The target is a peptidoglycan-binding protein from Rhodobacterales.

Target sequence: MRAIAMFLFLALSTPITAQSVTQSEIIQVQGLLADMGYRAEVGSVDGVMGPGTSTAISAFQRDMGKRVTGQPSAELIVQLRRLHGHGWDRGKVLATGPSFDCDRASSPAEKGICSDARLSRRDRDVAKSYAAALARSSQKDSVRASQREWIGRRNSCGGDIRCLDNAMTGQISILGRF

Starting minibinder sequence: MLSEEEKEDRKEIGLELLQNARKNPEAFKNSHIFQNGSGLLRDIFKDLLEDGKLTKEEFDEIFEEFR

Modelled complex:
């Protein structure tokens, strides 16, 4: 009787790690979506996958005619970068409007910002400062808390242009220290 | 000036958006991409018109409200 020893070469199975989206990439997704008209859904560009960001992703995917997942992915980032590289955000939205969707502006502060070109630019400057602070800071929860507190201060101004401008200047300064 | 690769990539984006415009024109015109888009969306669909992917009648119907 010949025993046939079957040599089964067990390939070392490395676990297949699903490609994850970094926090830096989530910040980019949020910023690009905001620039393309999903700013009201995104809210803060904070690198956090929350309900607002998931809603913004779903809306974008629906508008593109894609499978709606509400989740970031390498494919989503490629799609957003393609639109950006073809000039979607080349100063047209950023030059003429704030960091949020004026069609969804509901508070007196939001309406005041939307009606004033200088305040709209200053609001974009706050959003840029926030994204930069998140990208460089090891204290990301503190950066996010600061941004939530700023929204409260901004809204308490109502439509007062000087109050809004001062609050924006103050927040840019705060974000620059992170 | 776009490269040939960039023109082809923009055409692919345009075909996806055109499908949405045809499937539900009212929903497309109310979408964030249409409402908040720059002149880029119009330029993308103009390239499709020149490539024979949509008619002038369709183009004028879609973008009548951008004027």
């Amino acid at each position: 009787m010949r025993a046939i020893a079957m040599f089964l070469f067990l390939a070392l199975s490395t676990p297949i790690t699903a490609q994850s989206v970094t926090q830096s990439e989530i910040i980019q997704v949020q910023g690009l979506l905001a620039d393309m008209g999903y700013r009201a859904e995104v809210g803060s560009v904070d690198g956090v996958m929350g309900p607002g960001t998931s809603t913004a992703i779903s809306a974008f995917q629906r508008d593109m005619g894609k499978r709606v997942t509400g989740q970031p992915s390498a494919e989503l980032i490629v799609q957003l970068r393609r639109l950006h590289g073809h000039g979607w955000d080349r100063g047209k939205v950023l030059a003429t409007g704030p960091s949020f969707d004026c069609d969804r502006a509901s508070s007196p502060a939001e309406k005041g910002i939307c009606s004033d070109a200088r305040l709209s630019r200053r609001d974009r400057d706050v959003a840029k400062s926030y994204a930069a602070a998140l990208a460089r800071s090891s204290q990301k929860d503190s950066v996010r808390a600061s941004q939530r507190e700023w929204i409260g201060r901004r809204n308490s101004c109502g439509g007062d242009i000087r109050c809004l401008d001062n609050a924006m200047t103050g927040q840019i300064s705060i974000l620059g220290r992170f | 000036m776009l490269s040939e690769e960039e023109k082809e990539d923009r055409k692919e984006i345009g075909l996806e958006l055109l499908q949405n415009a045809r499937k539900n024109p009212e929903a497309f015109k109310n979408s964030h991409i249409f409402q908040n888009g720059s002149g880029l969306l119009r330029d993308i669909f103009k390239d499709l018109l020149e490539d024979g992917k949509l008619t002038k009648e369709e183009f004028d119907e879609i973008f009548e409200e951008f004027r």

All structures and effects on binding described here come from a prediction model, not from laboratory experiments.

## Mutant 1: L40F/D43E/E65D

What happens when the binder takes L40F and D43E in helix 3, along with E65D in a loop?

Result: By the model, the mutant is more likely to bind, and it becomes the parent sequence. L40 lay against target H86, G87 and W88, whereas F40 meets M36, L83 and H84 in a shifted pose. Binder R10 gains a hydrogen bond to the target's L83 backbone, while binder D9 loses its salt bridge to R82. Positions 43 and 65 make no lasting contact, so the ring's largely nonpolar surroundings are a plausible cause, though the mutations are not tested separately.

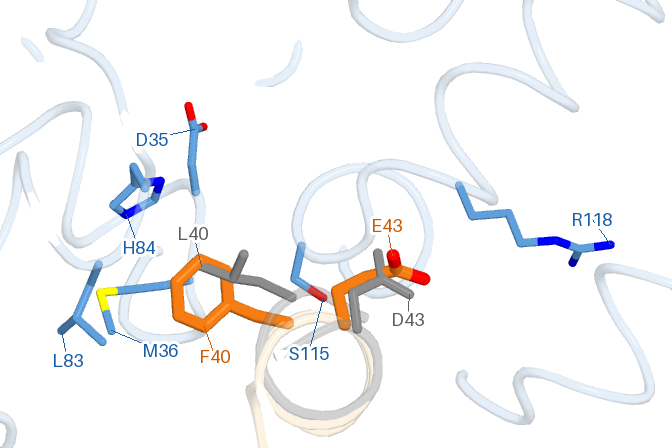
L40F/D43E near target M36, L83 and H84, with the old binder laid onto the new pose, old side chains gray, new ones orange and target residues blue. The close-ups each come from a single predicted structure, whose polar contacts are dashed; the text goes by what most predictions agree on, which may be fewer bonds.

## Mutant 2: I13L/I33D/F40Y

How does the binder fare with I13L in helix 1 and I33D/F40Y in helix 3?

Result: It is far less likely to bind, and the model cannot place it reliably. In the parent, I13 touches target R82 and L83, I33 touches Y38 and D63, and F40 touches M36, L83 and H84. An aspartate beside the target's acidic D63 could be repelled, but any of these mutations might contribute.

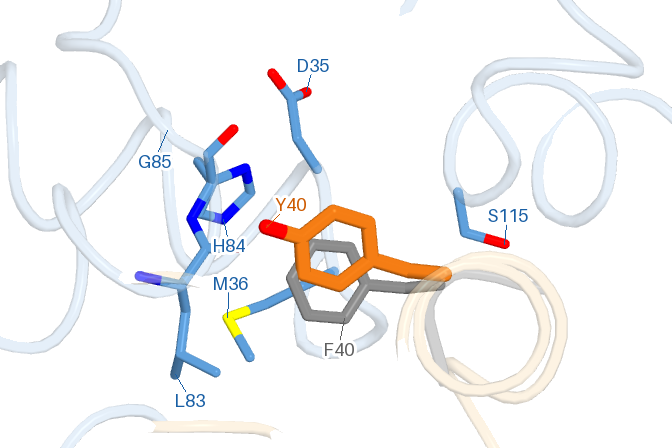
F40Y laid onto the parent's pose, near target M36, L83 and H84.

## Mutant 3: I33F

Does an aromatic ring suit binder position 33?

Result: The model rates this mutant much less likely to bind. F33 keeps isoleucine's contacts with target Y38 and D63 and adds M36, but the pose moves. The contacts alone do not explain the drop, though a rigid ring may fit awkwardly here.

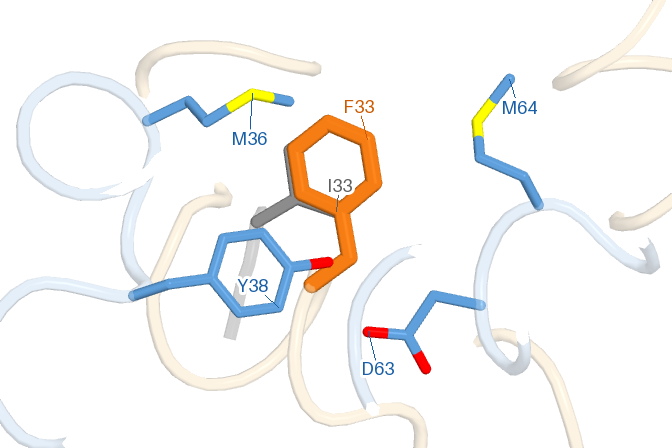
I33F with target M36, Y38, D63 and M64.

## Mutant 4: I33M

What about methionine at the same position?

Result: Binding becomes more likely in the model, and I33M joins the parent sequence. Where isoleucine touched target Y38 and D63, methionine reaches M36, F60, D63 and M64, keeping the backbone hydrogen bond to D63. Binder I13 also gains contact with M64. A flexible, unbranched chain probably settles among these mostly hydrophobic residues more easily than isoleucine or phenylalanine.

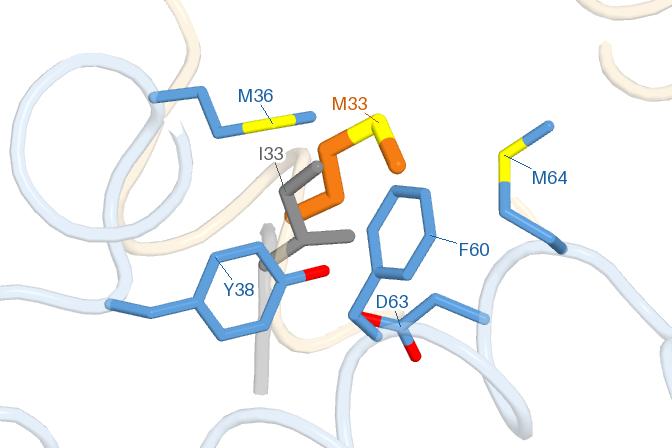
I33M with target M36, Y38, F60, D63 and M64.

## Mutant 5: L17I/H32E/M33I

What follows from combining L17I in helix 1 with H32E/M33I in helix 3?

Result: The predicted likelihood of binding falls sharply. H32 hydrogen-bonded to target E41 and the G37 backbone; E32 loses these bonds and brings a negative charge close to E41. Binder position 17 keeps target M64 but loses L83, and position 33 loses F60. Charge repulsion and the reversal of I33M probably both count.

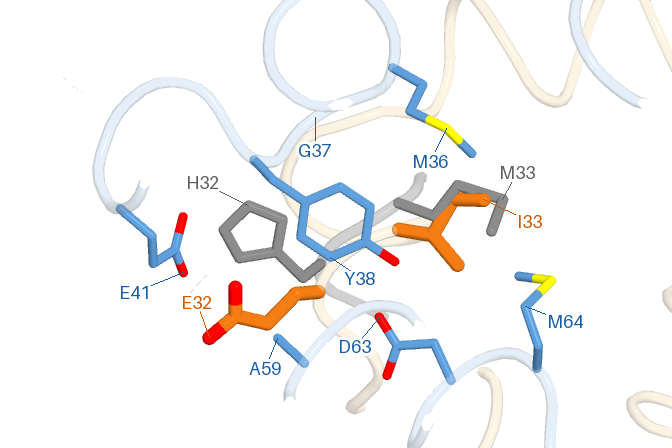
H32E/M33I with target M36, G37, Y38, E41, D63 and M64.

## Mutant 6: E12D/L17V/F40G

How do smaller residues at binder positions 12, 17 and 40 perform?

Result: This mutant is less likely to bind, by the model. D12 only grazes target R82, with which E12 formed a salt bridge. G40 has no side chain to cover target M36, L83 and H84, while V17 retains leucine's partners, M64 and L83. The pose shifts, and new contacts from binder N20 and H32 apparently fail to compensate.

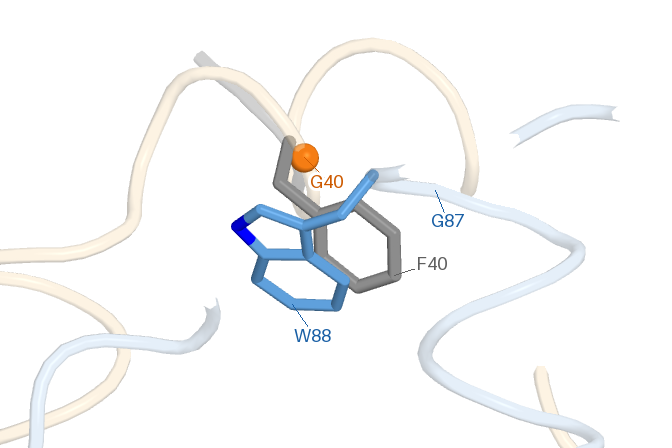
F40G near target G87 and W88, with the old binder laid onto the new pose.

## Mutant 7: D9E

Does it matter if the acidic side chain at position 9 in binder helix 1 grows by one carbon?

Result: The model finds binding less likely. D9 rested against target R82, but E9 hardly reaches it, and binder E12 loses its own salt bridge to that arginine. The charge is unchanged, so the geometry around R82 seems to matter.

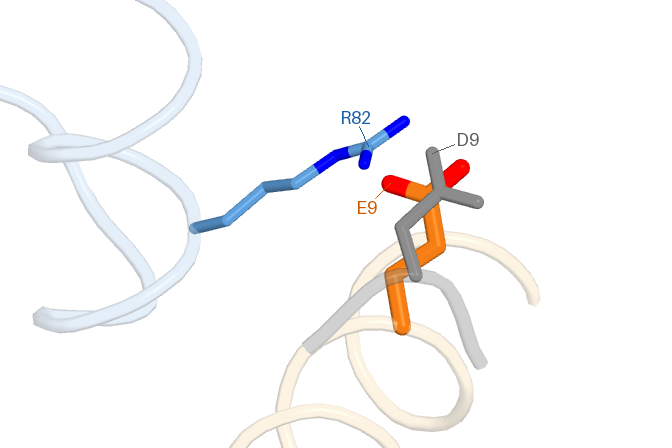
D9E with target R82.

## Mutant 8: E12Y

What does tyrosine do in place of glutamate at position 12 of the same helix?

Result: It leaves the binder far less likely to bind in the prediction. The salt bridge to target R82 disappears, and Y12 finds no stable partner. The pose shifts and binder I13 loses target M64, suggesting that the charge pair helps hold helix 1 in place.

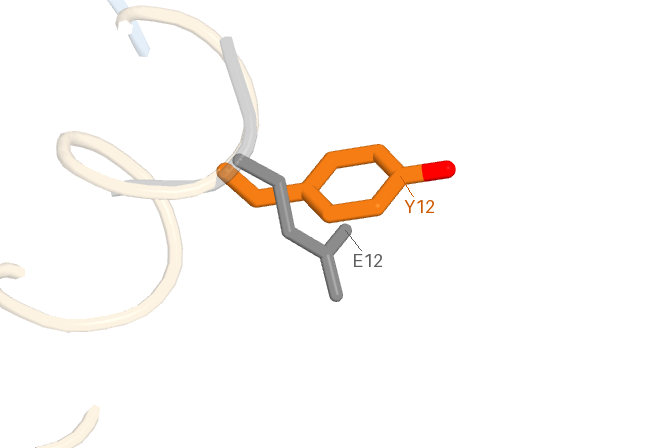
E12Y, with the old binder laid onto the new pose and no target residue close enough to draw.

## Mutant 9: F40Y

What is the effect of F40Y on its own?

Result: The mutant is much less likely to bind, by the model, which finds no dependable pose. F40 sits against target M36, L83 and H84, and tyrosine adds only a hydroxyl, which may lack room or a hydrogen-bond partner there. This mutation could be enough to account for mutant 2.

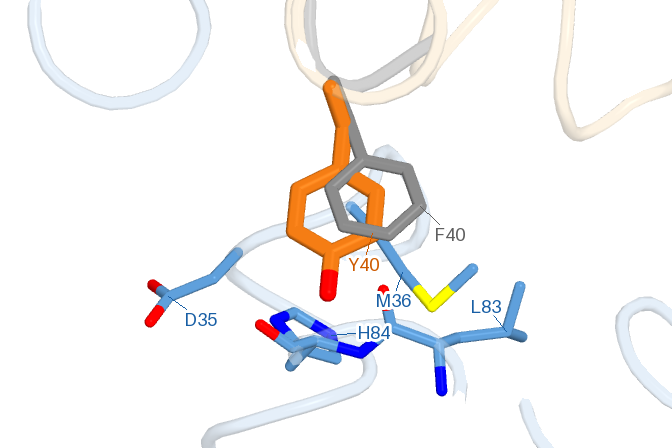
F40Y laid onto the parent's pose, near target D35, M36, L83 and H84.

## Mutant 10: R10T

How does the binder respond to threonine at position 10 in helix 1?

Result: Its modelled chance of binding drops steeply, and its placement becomes uncertain. R10 only brushes target R82 through G85 in this parent, so the contacts do not explain so large an effect. Threonine's low helix propensity may play a part.

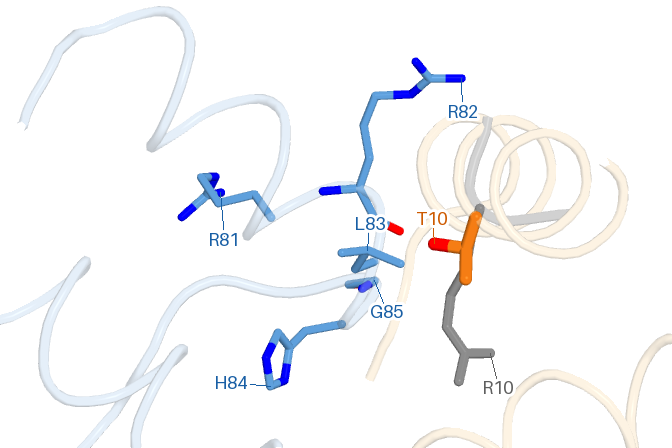
R10T laid onto the parent's pose, near target R81 through G85.

## Mutant 11: M33H

How does histidine compare with methionine at binder position 33?

Result: The model makes binding far less likely and settles on no clear pose. M33 nestles among target M36, F60, D63 and M64. Histidine is polar and, like phenylalanine, carries a rigid ring, and both traits probably suit this patch poorly.

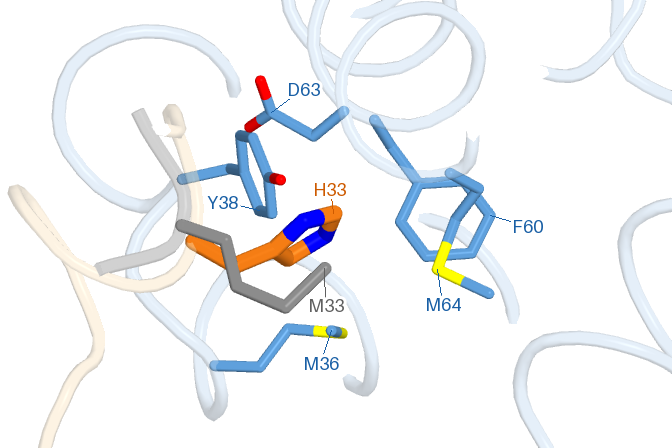
M33H laid onto the parent's pose, near target M36, Y38, F60, D63 and M64.

## Mutant 12: H32P

What happens with proline at position 32, at the start of binder helix 3?

Result: The mutant is more likely to bind, by the model, and becomes the parent sequence. P32 still lies against target Y38 and E41 but gives up histidine's hydrogen bonds to G37, E41 and D63. As the pose shifts, binder M33 loses target D63 and M64, while binder N20 gains M64 and hydrogen bonds to the R62 and D63 backbone. Proline is often comfortable in a helix's first turn, and its rigidity may favor this arrangement.

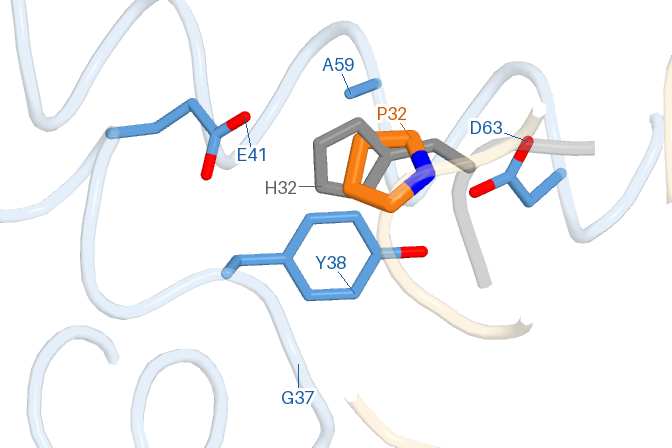
H32P with target G37, Y38, E41, A59 and D63.

## Mutant 13: M33S

Does a small polar residue suit position 33 beside the binder's new proline?

Result: Serine makes the binder less likely to bind in the model. S33 hydrogen-bonds to target Y38 and D63 but loses methionine's contacts with M36 and F60. The hydrophobic packing appears to be worth more than the new bonds.

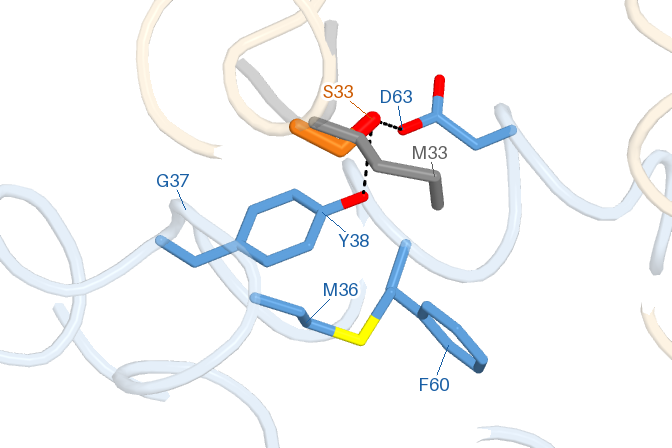
M33S with target M36, Y38, F60 and D63.

## Mutant 14: R10K

What if binder position 10 keeps its positive charge, as lysine?

Result: Predicted binding becomes less likely. R10 leans on target L83 in this parent, whereas K10 touches G85. The pose moves, and binder M33 loses target M36. Taken with R10T, this suggests that arginine's shape matters as well as its charge.

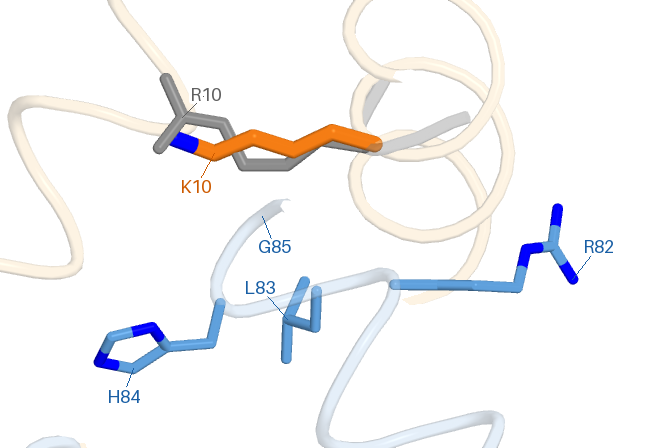
R10K near target R82 through G85, with the old binder laid onto the new pose.

## Mutant 15: E6H/D9N/L17K

What comes of making E6H, D9N and L17K together in binder helix 1?

Result: The model judges binding much less likely and offers no trustworthy pose. In the parent, E6 touches target G85, D9 again has a salt bridge to R82, and L17 rests on M64. D9N removes the charge for that bridge, and L17K puts a charge at a hydrophobic contact, but their shares of the loss cannot be separated.

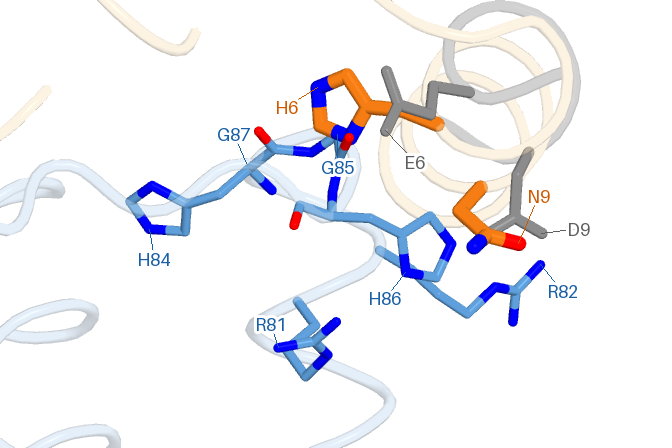
E6H/D9N laid onto the parent's pose, near target R82, G85 and H86.

## Mutant 16: G37Y

What does tyrosine do in place of the binder's G37 in helix 3?

Result: This mutant is far less likely to bind, by the model, and has no reliable placement. The glycine makes only glancing contact with the target's M36 and G37. It probably lets the helix approach closely, leaving no space for a bulky ring.

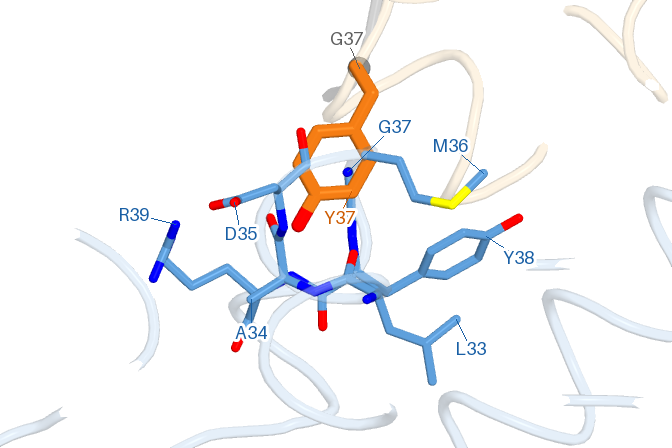
Binder G37Y laid onto the parent's pose, near target D35 through R39.

## What the target wants

The best design is mutant 12, which carries H32P/I33M/L40F/D43E/E65D. The model is confident of its interface and rates it far more likely to bind than the starting sequence.

Final sequence: MLSEEEKEDRKEIGLELLQNARKNPEAFKNSPMFQNGSGFLREIFKDLLEDGKLTKEEFDEIFEDFR

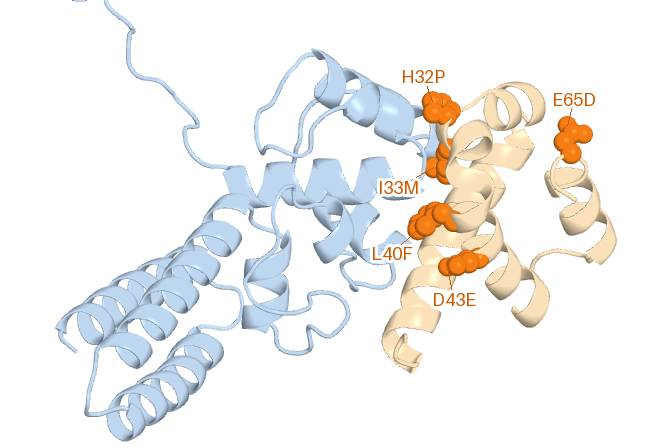
The final complex, with the target pale blue, the binder pale orange and side chains that differ from the start as orange spheres.

On binder helix 3, the predictions favor proline at 32 against target Y38 and E41, flexible methionine at 33 against M36, Y38 and F60, glycine at 37, and phenylalanine at 40 against M36, L83 and H84.

On helix 1, they favor acidic D9 and E12 paired with target R82, and R10 beside L83. The final model also has hydrophobic I13 and L17 on target M64, E16 paired with K66, and N20 bonded to the R62 and D63 backbone, though none of these is mutated alone.

The predictions argue against rings or polar residues at binder position 33, tyrosine at 12, 37 or 40, and probably an acid at 32 near target E41. Even charge-preserving swaps at 9 and 10 lower the modelled chance of binding, so side-chain shape deserves as much care as charge.